Engineer: The target is a bacterial carrier domain-containing protein: MDKAEIVSAVKEQVIVIAKQLGMDASGLNADDIIPATGLLDSAGLMQLIAWYEDFYEIPLSQEEINIDNLGTLDAMACFVLKRKGL

The starting nanobody, numbered sequentially along its chain, is: EVQLVESGGGVVQPGGSLRLSCAASGFTISNYFMYWYRQAAGIERELIASIRSERSTNYVKSVKGRFTISRDNSENTMYLQMNSLRAEDTGLYYCAKVAIIIDYPLLDFRPEVGYWGQGTLVTVSS

Backbone model:
Amino acid sequence: MDKAEIVSAVKEQVIVIAKQLGMDASGLNADDIIPATGLLDSAGLMQLIAWYEDFYEIPLSQEEINIDNLGTLDAMACFVLKRKGL
Amino acid sequence: EVQLVESGGGVVQPGGSLRLSCAASGFTISNYFMYWYRQAAGIERELIASIRSERSTNYVKSVKGRFTISRDNSENTMYLQMNSLRAEDTGLYYCAKVAIIIDYPLLDFRPEVGYWGQGTLVTVSS
Repeated sequence: MDKAEIVSAVKEQVIVIAKQLGMDASGLNADDIIPATGLLDSAGLMQLIAWYEDFYEIPLSQEEINIDNLGTLDAMACFVLKRKGL
Repeated sequence: EVQLVESGGGVVQPGGSLRLSCAASGFTISNYFMYWYRQAAGIERELIASIRSERSTNYVKSVKGRFTISRDNSENTMYLQMNSLRAEDTGLYYCAKVAIIIDYPLLDFRPEVGYWGQGTLVTVSS
């Protein structure tokens, strides 16, 4: 897997979760700060993070859940690649 | 009103097993991160296990392989199955409702405990 594949997969999940909230995330850019977009609320972020841990099989410590690691599609893609040694 | 009620604690011999329950009311357990903490005398509460989804679980090294966190969404209840118990597992065990807190001015976020249960005591002694 590569960065572009991960960005695409995470974006699709954001689109699914945002749609449940009546929001359209199809225009989300890879460097957009996700909480700043208003596309997801706190519950939506929790759903995204839980899916991300499970889908990529990367358990997150309490301290790893932050904006620097998980705040953009790019950051989330880079973080999973780093955890897998790629 | 949010309530978390732990049960299932007791006295057990080393090597024994206990199953703790955390009955939640006032919210839907599957919408939140749910954690187990323990507190030995004179020590800060420590996170020992977390469940963020059915397949998204995490454990500290000292309990991994011995403890299993799970939840039953139809009963709105979280569990901690504790096997191969040791004297150092003695303590007060708390369940916690955890949410992501978004700091909008700083555009940061972190998980935080919003509510604690009262705790259930586990004593491992011969």

Analyst: The structures and outcomes discussed here are a structural model's predictions, likely but not verified by measurement.

Engineer: What does S56K, in the binder's CDR2, do?

Analyst: That candidate comes out far behind in the prediction. Binder S56 hydrogen-bonds to target E53, and with lysine there the model finds no reliable pose. A positive charge might seem to suit glutamate, but the long side chain may not fit where serine does. The starting design remains the parent sequence, meaning the best so far.

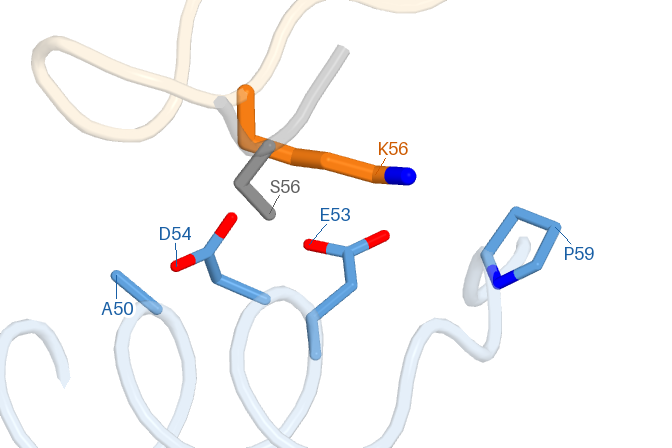
S56K is shown near target E53 and D54, with the old side chain gray, the new one orange and target residues blue. Here and below, any dashes link polar atoms that lie close in one sampled model; only those that persist from model to model count as bonds in the text.

Engineer: How about I102T in CDR3?

Analyst: It falls far behind the parent sequence. Binder I102 rests against target S42 and L45, and the candidate has no dependable placement. Threonine keeps the branching but is smaller and more polar, so it probably covers that leucine poorly.

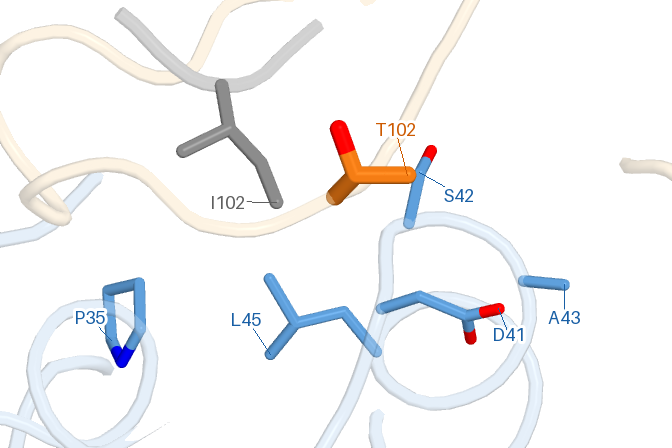
I102T is laid onto the parent's pose beside target S42 and L45.

Engineer: And S56G in CDR2 with D108S in CDR3?

Analyst: The prediction puts this pair behind, with an uncertain pose. Glycine removes the hydroxyl that bonds to target E53. Binder D108 lies against target I67 and hydrogen-bonds to its backbone, which a shorter serine may not reach. Either loss could be responsible.

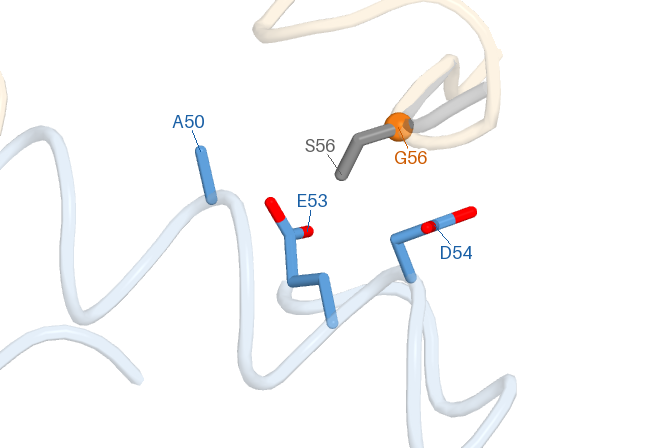
S56G is overlaid on the parent's pose near target A50, E53 and D54.

Engineer: What happens with I102H and P111A, both in CDR3?

Analyst: They come out far behind, and the model cannot settle on a complex. Histidine puts a polar ring where isoleucine meets target S42 and L45. Binder P111 sits against target Q62 and I65, with a backbone hydrogen bond to Q62. Alanine offers less surface and may loosen the loop, though the two effects cannot be separated.

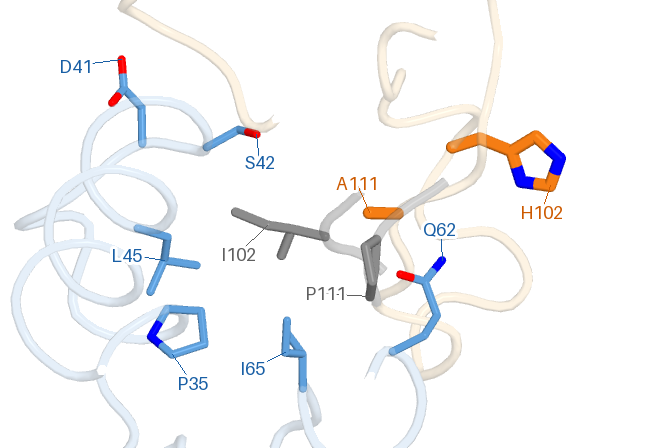
P111A and I102H are placed on the parent's pose with target S42, L45, Q62 and I65.

Engineer: Suppose S56K is paired with D108T.

Analyst: That lands far behind, without a trustworthy pose. The substitutions replace the binder's hydrogen-bond partners for target E53 and the I67 backbone. S56K alone already causes a large setback, so this says little about threonine.

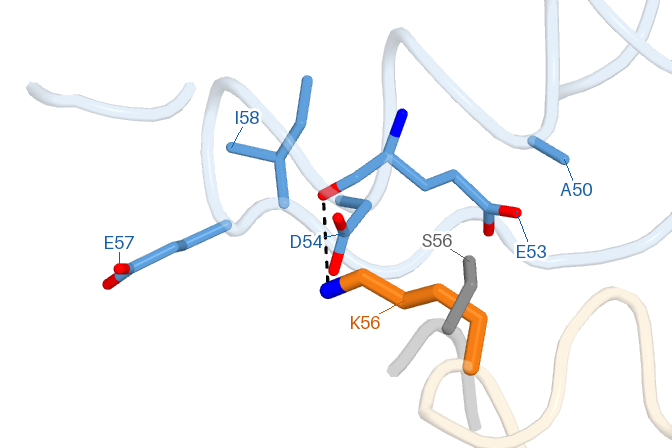
S56K appears beside target E53, D54 and E57.

Engineer: What does F33L do in CDR1?

Analyst: It trails by a wide margin in the prediction. Binder F33 lies on target M46 and I49, a hydrophobic patch on a helix, and the leucine candidate cannot be placed with confidence. Leucine is also hydrophobic, which suggests that the ring's size and flat shape matter.

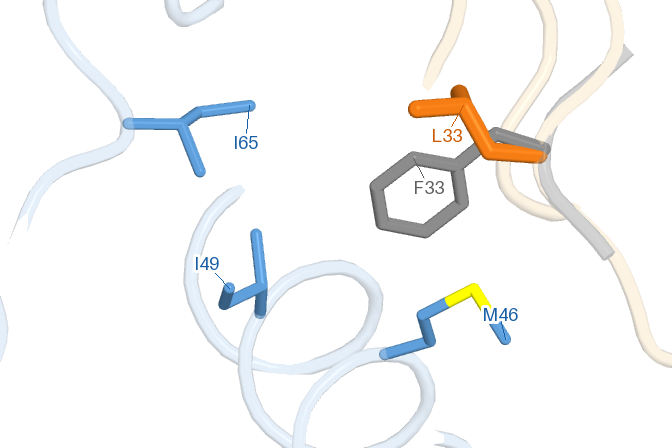
F33L is superimposed on the parent's pose near target M46, I49 and I65.

Engineer: And F33Y together with R110K in CDR3?

Analyst: This candidate also finishes far behind, its pose unresolved. Tyrosine adds a hydroxyl to the ring that covers target M46 and I49, and burying an unpaired hydroxyl is usually costly. Binder R110 only grazes target I65, but it could help shape the loop, so neither substitution is cleared.

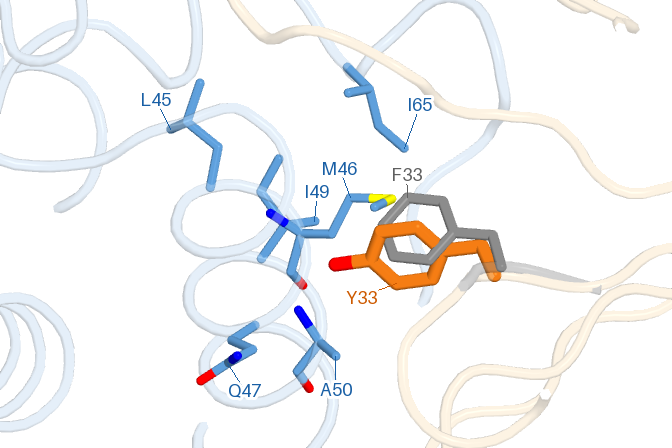
F33Y is set on the parent's pose among target L45, M46, I49 and A50.

Engineer: How do Y32I in CDR1 and R52Y in CDR2 fare?

Analyst: They come out far behind, with no convincing placement. In the parent sequence, Y32 leans on target M46, while R52 forms a salt bridge with target E53 and a hydrogen bond to the L60 backbone. The candidate gives up an aromatic ring at one site and a positive charge at the other, and both may matter.

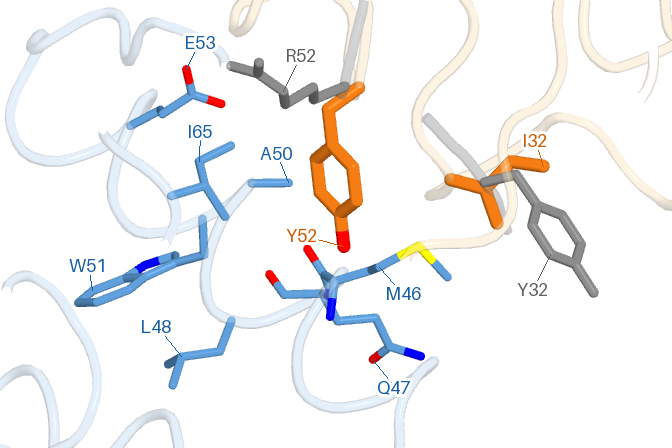
R52Y and Y32I are laid onto the parent's pose near target M46, A50 and E53.

Engineer: What about F33W with R52K?

Analyst: The prediction leaves them far behind and the pose in doubt. Tryptophan may be too bulky for phenylalanine's place on target M46 and I49. Lysine keeps the charge but lacks arginine's broad, branched tip, which probably helps it reach target E53 and L60 at once.

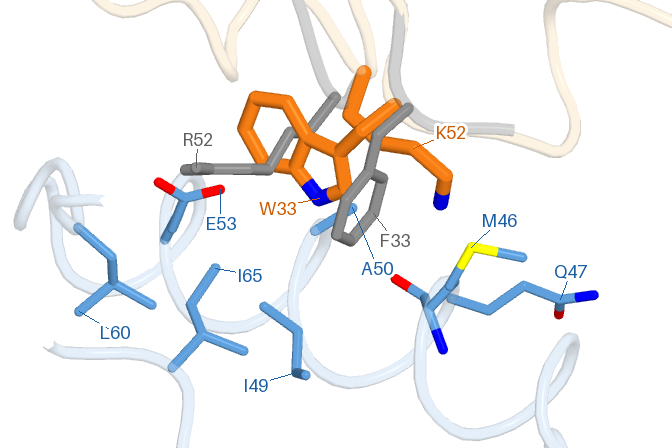
F33W and R52K are overlaid on the parent's pose with target M46, I49, E53 and L60.

Engineer: And F33W with N31D, both in CDR1?

Analyst: That pair comes out behind, again without a reliable pose. Binder N31 only brushes target M46, so aspartate adds a charge at the edge of the hydrophobic patch while tryptophan enlarges the ring over it. Crowding is plausible, but the tryptophan's own effect is not isolated.

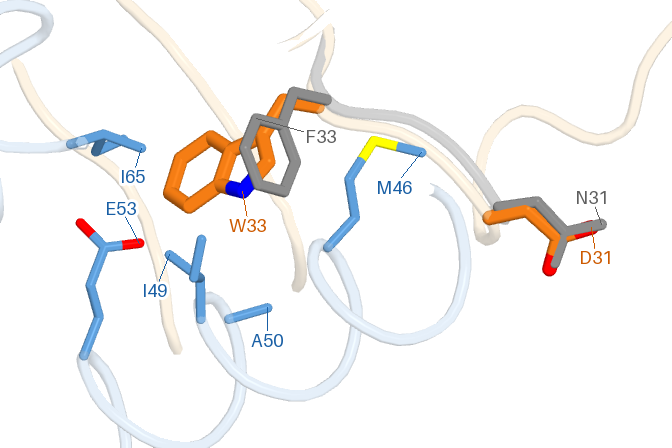
F33W and N31D are placed on the parent's pose beside target M46, I49 and A50.

Engineer: What follows from N58I in CDR2 and F109S in CDR3?

Analyst: The candidate drops far behind, and no clear complex emerges. Binder F109 nestles among target P35, I65, N66, I67 and L70, a largely hydrophobic site that serine would probably leave unfilled. Binder N58 touches target P59 and hydrogen-bonds to the L60 backbone, a bond that isoleucine's side chain cannot make.

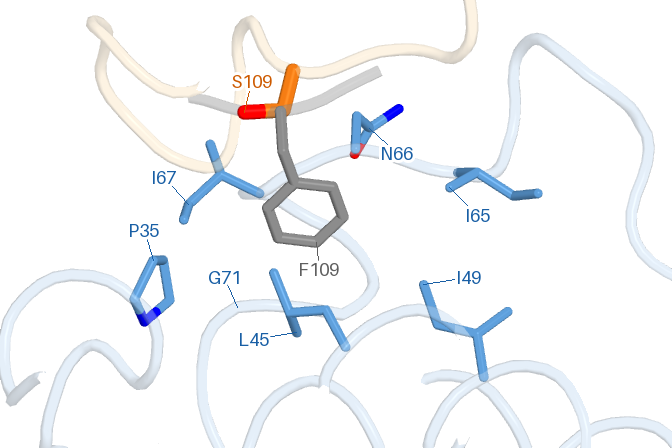
F109S is superimposed on the parent's pose among target P35, I65, N66 and I67.

Engineer: How about R52L and T57Q in CDR2?

Analyst: They end up far behind, with an uncertain placement. Leucine can replace neither arginine's salt bridge to target E53 nor its hydrogen bond to the L60 backbone. Binder T57 has only a glancing contact with target P59, so the lost arginine is the likelier cause, though that is an inference.

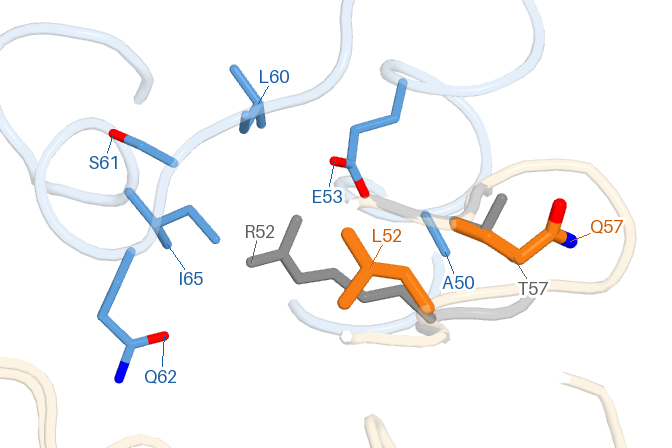
R52L and T57Q are set on the parent's pose near target E53, L60 and Q62.

Engineer: What do P105V and L107Y do in CDR3?

Analyst: They come out ahead in the prediction, and both enter the parent sequence. Binder L107 contacts target A36, whereas Y107 covers P35 as well. Aromatic rings often sit well against proline, which may explain the gain. Binder position 105 has no persistent target contact before or after, but replacing its proline could contribute through loop shape.

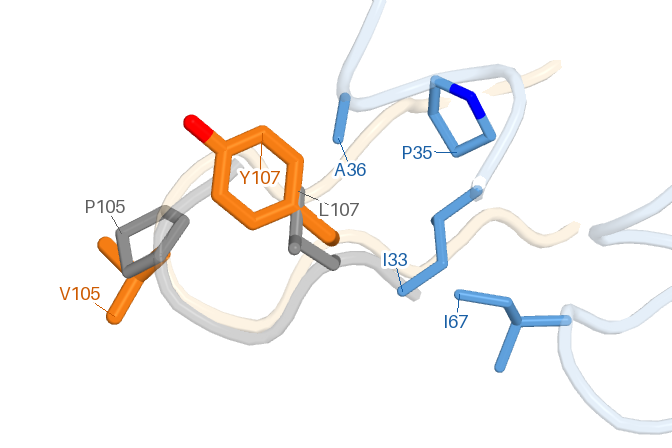
L107Y and P105V are shown with target I33, P35, A36 and I67.

Engineer: From there, what about Y107F with P111L?

Analyst: This falls behind the new parent sequence. Binder F107 keeps target A36 but loses P35. Binder L111 still meets target Q62 and I65, but its backbone no longer bonds to Q62. Elsewhere, binder Y35 loses its packing and hydrogen bond with target Q62, and binder D108 loses its bond to the target's I67 backbone. Such scattered losses suggest that the loop shifts.

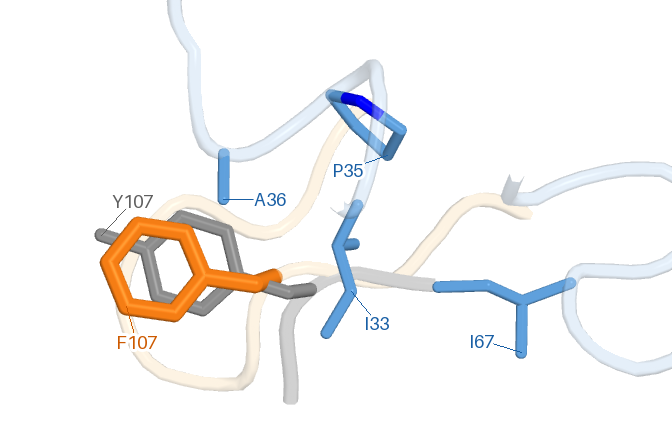
Y107F appears near target P35 and A36.

Engineer: And I102L on its own?

Analyst: The prediction places it behind. Binder L102 retains the contact with target L45 but loses the one with S42. Leucine matches isoleucine in size and is similarly hydrophobic, so the position of the branch seems to matter.

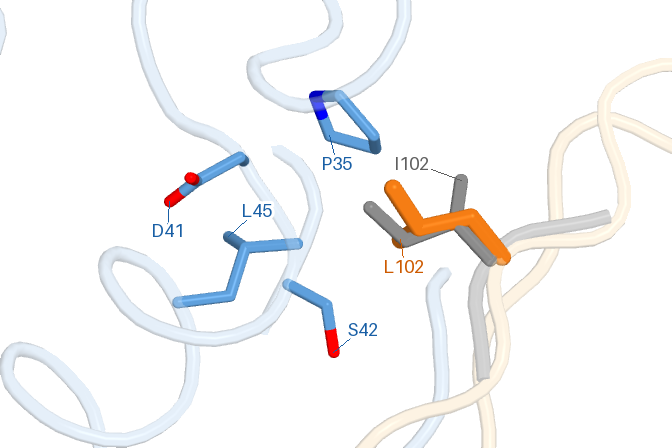
I102L is shown beside target P35, S42 and L45.

Engineer: What happens with R55N in CDR2 and I100R in CDR3?

Analyst: They come out far behind, with no dependable pose. Asparagine removes the charge behind binder R55's salt bridge to target D54. Binder I100 lies against target L45, M46 and I49 while its backbone bonds to S42, and a long, charged arginine probably suits that hydrophobic surface poorly. Either change could account for the result.

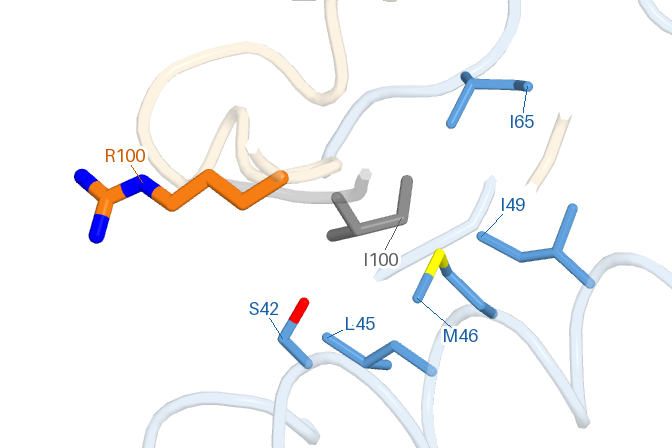
I100R is laid onto the parent's pose among target S42, L45, M46 and I49.

Engineer: How do I100V and G114L fare in CDR3?

Analyst: This candidate moves ahead and becomes the parent sequence. Binder V100 keeps the backbone bond to target S42 and the contacts with L45 and M46, but gives up I49. Binder position 114 makes no lasting target contact as either residue.

Elsewhere, binder L47 in the framework now touches target Q62, binder R52 gains a hydrogen bond to that glutamine, and binder I102 reaches target P35. Binder P111 loses its backbone bond to target Q62. The smaller valine may let the interface resettle, or the leucine may steady the base of the loop.

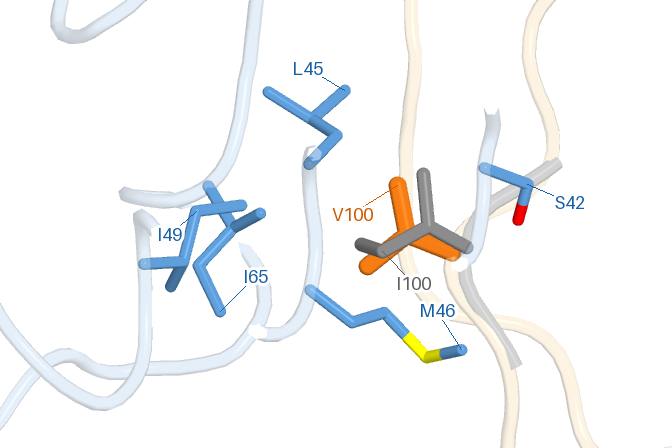
I100V is shown with target S42, L45, M46 and I49.

Engineer: What does L106T do in CDR3?

Analyst: It comes out ahead in the prediction and is carried forward. Leucine and threonine both only skim target I67, so the contacts do not explain the gain. A smaller, more polar residue might simply suit this part of the loop.

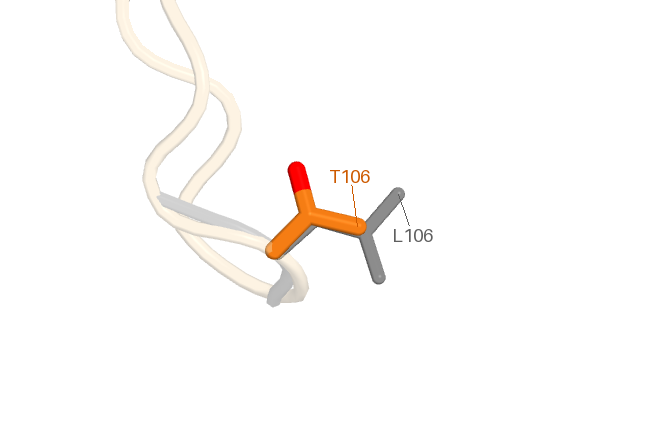
L106T is shown with no target residue close enough to be drawn.

Engineer: And R52Y combined with V100S?

Analyst: The pair finishes far behind, with no settled pose, and is not kept. Tyrosine replaces an arginine that now links target E53, Q62 and the L60 backbone. Serine could in principle keep valine's backbone bond to target S42, but offers little hydrophobic surface to L45 and M46. Both losses plausibly contribute.

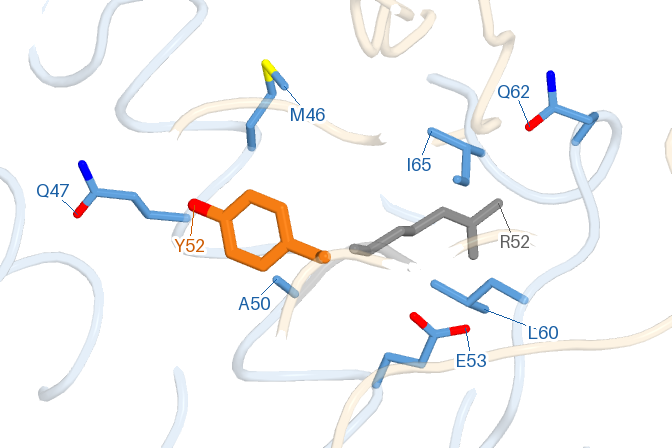
R52Y is overlaid on the parent's pose near target E53, L60 and Q62.

Engineer: Which design is best overall?

Analyst: The one carrying I100V, P105V, L106T, L107Y and G114L. It comes out far ahead of the starting design, and its interface is predicted with confidence. Its sequence is: EVQLVESGGGVVQPGGSLRLSCAASGFTISNYFMYWYRQAAGIERELIASIRSERSTNYVKSVKGRFTISRDNSENTMYLQMNSLRAEDTGLYYCAKVAVIIDYVTYDFRPEVLYWGQGTLVTVSS

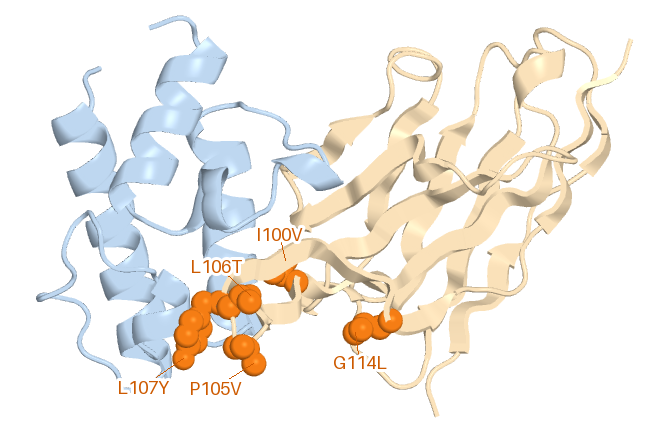
The whole final complex shows the target in pale blue and the binder in pale orange, with side chains that differ from the start as orange spheres.

Engineer: So what does this target want from a binder?

Analyst: The predictions favor closely fitted hydrophobic side chains. Binder F33 covers target M46 and I49, V100 meets target L45 and M46, and I102 spans target P35, S42 and L45. Binder F109 fills the site around target I65, I67 and L70, while Y107 covers target P35 and A36. The evidence is most direct for F33 and I102, where even leucine falls behind as a single substitution. V100 and Y107 are each favored only as part of a pair.

Beside that patch, the predictions favor keeping a polar network. Binder R52 and R55 pair with target E53 and D54, and the small S56 also bonds to target E53. Binder N58 and D108 bond to the target backbone at L60 and I67, while binder Y35 and P111 sit against target Q62.

They argue against lysine at binder position 56 and polar replacements for the hydrophobic contacts. Less directly, since those substitutions come in pairs, they disfavor enlarging F33 or replacing R52 or P111. The room for variation appears to lie at binder CDR3 positions 105, 106 and 114, which have little or no contact with the target.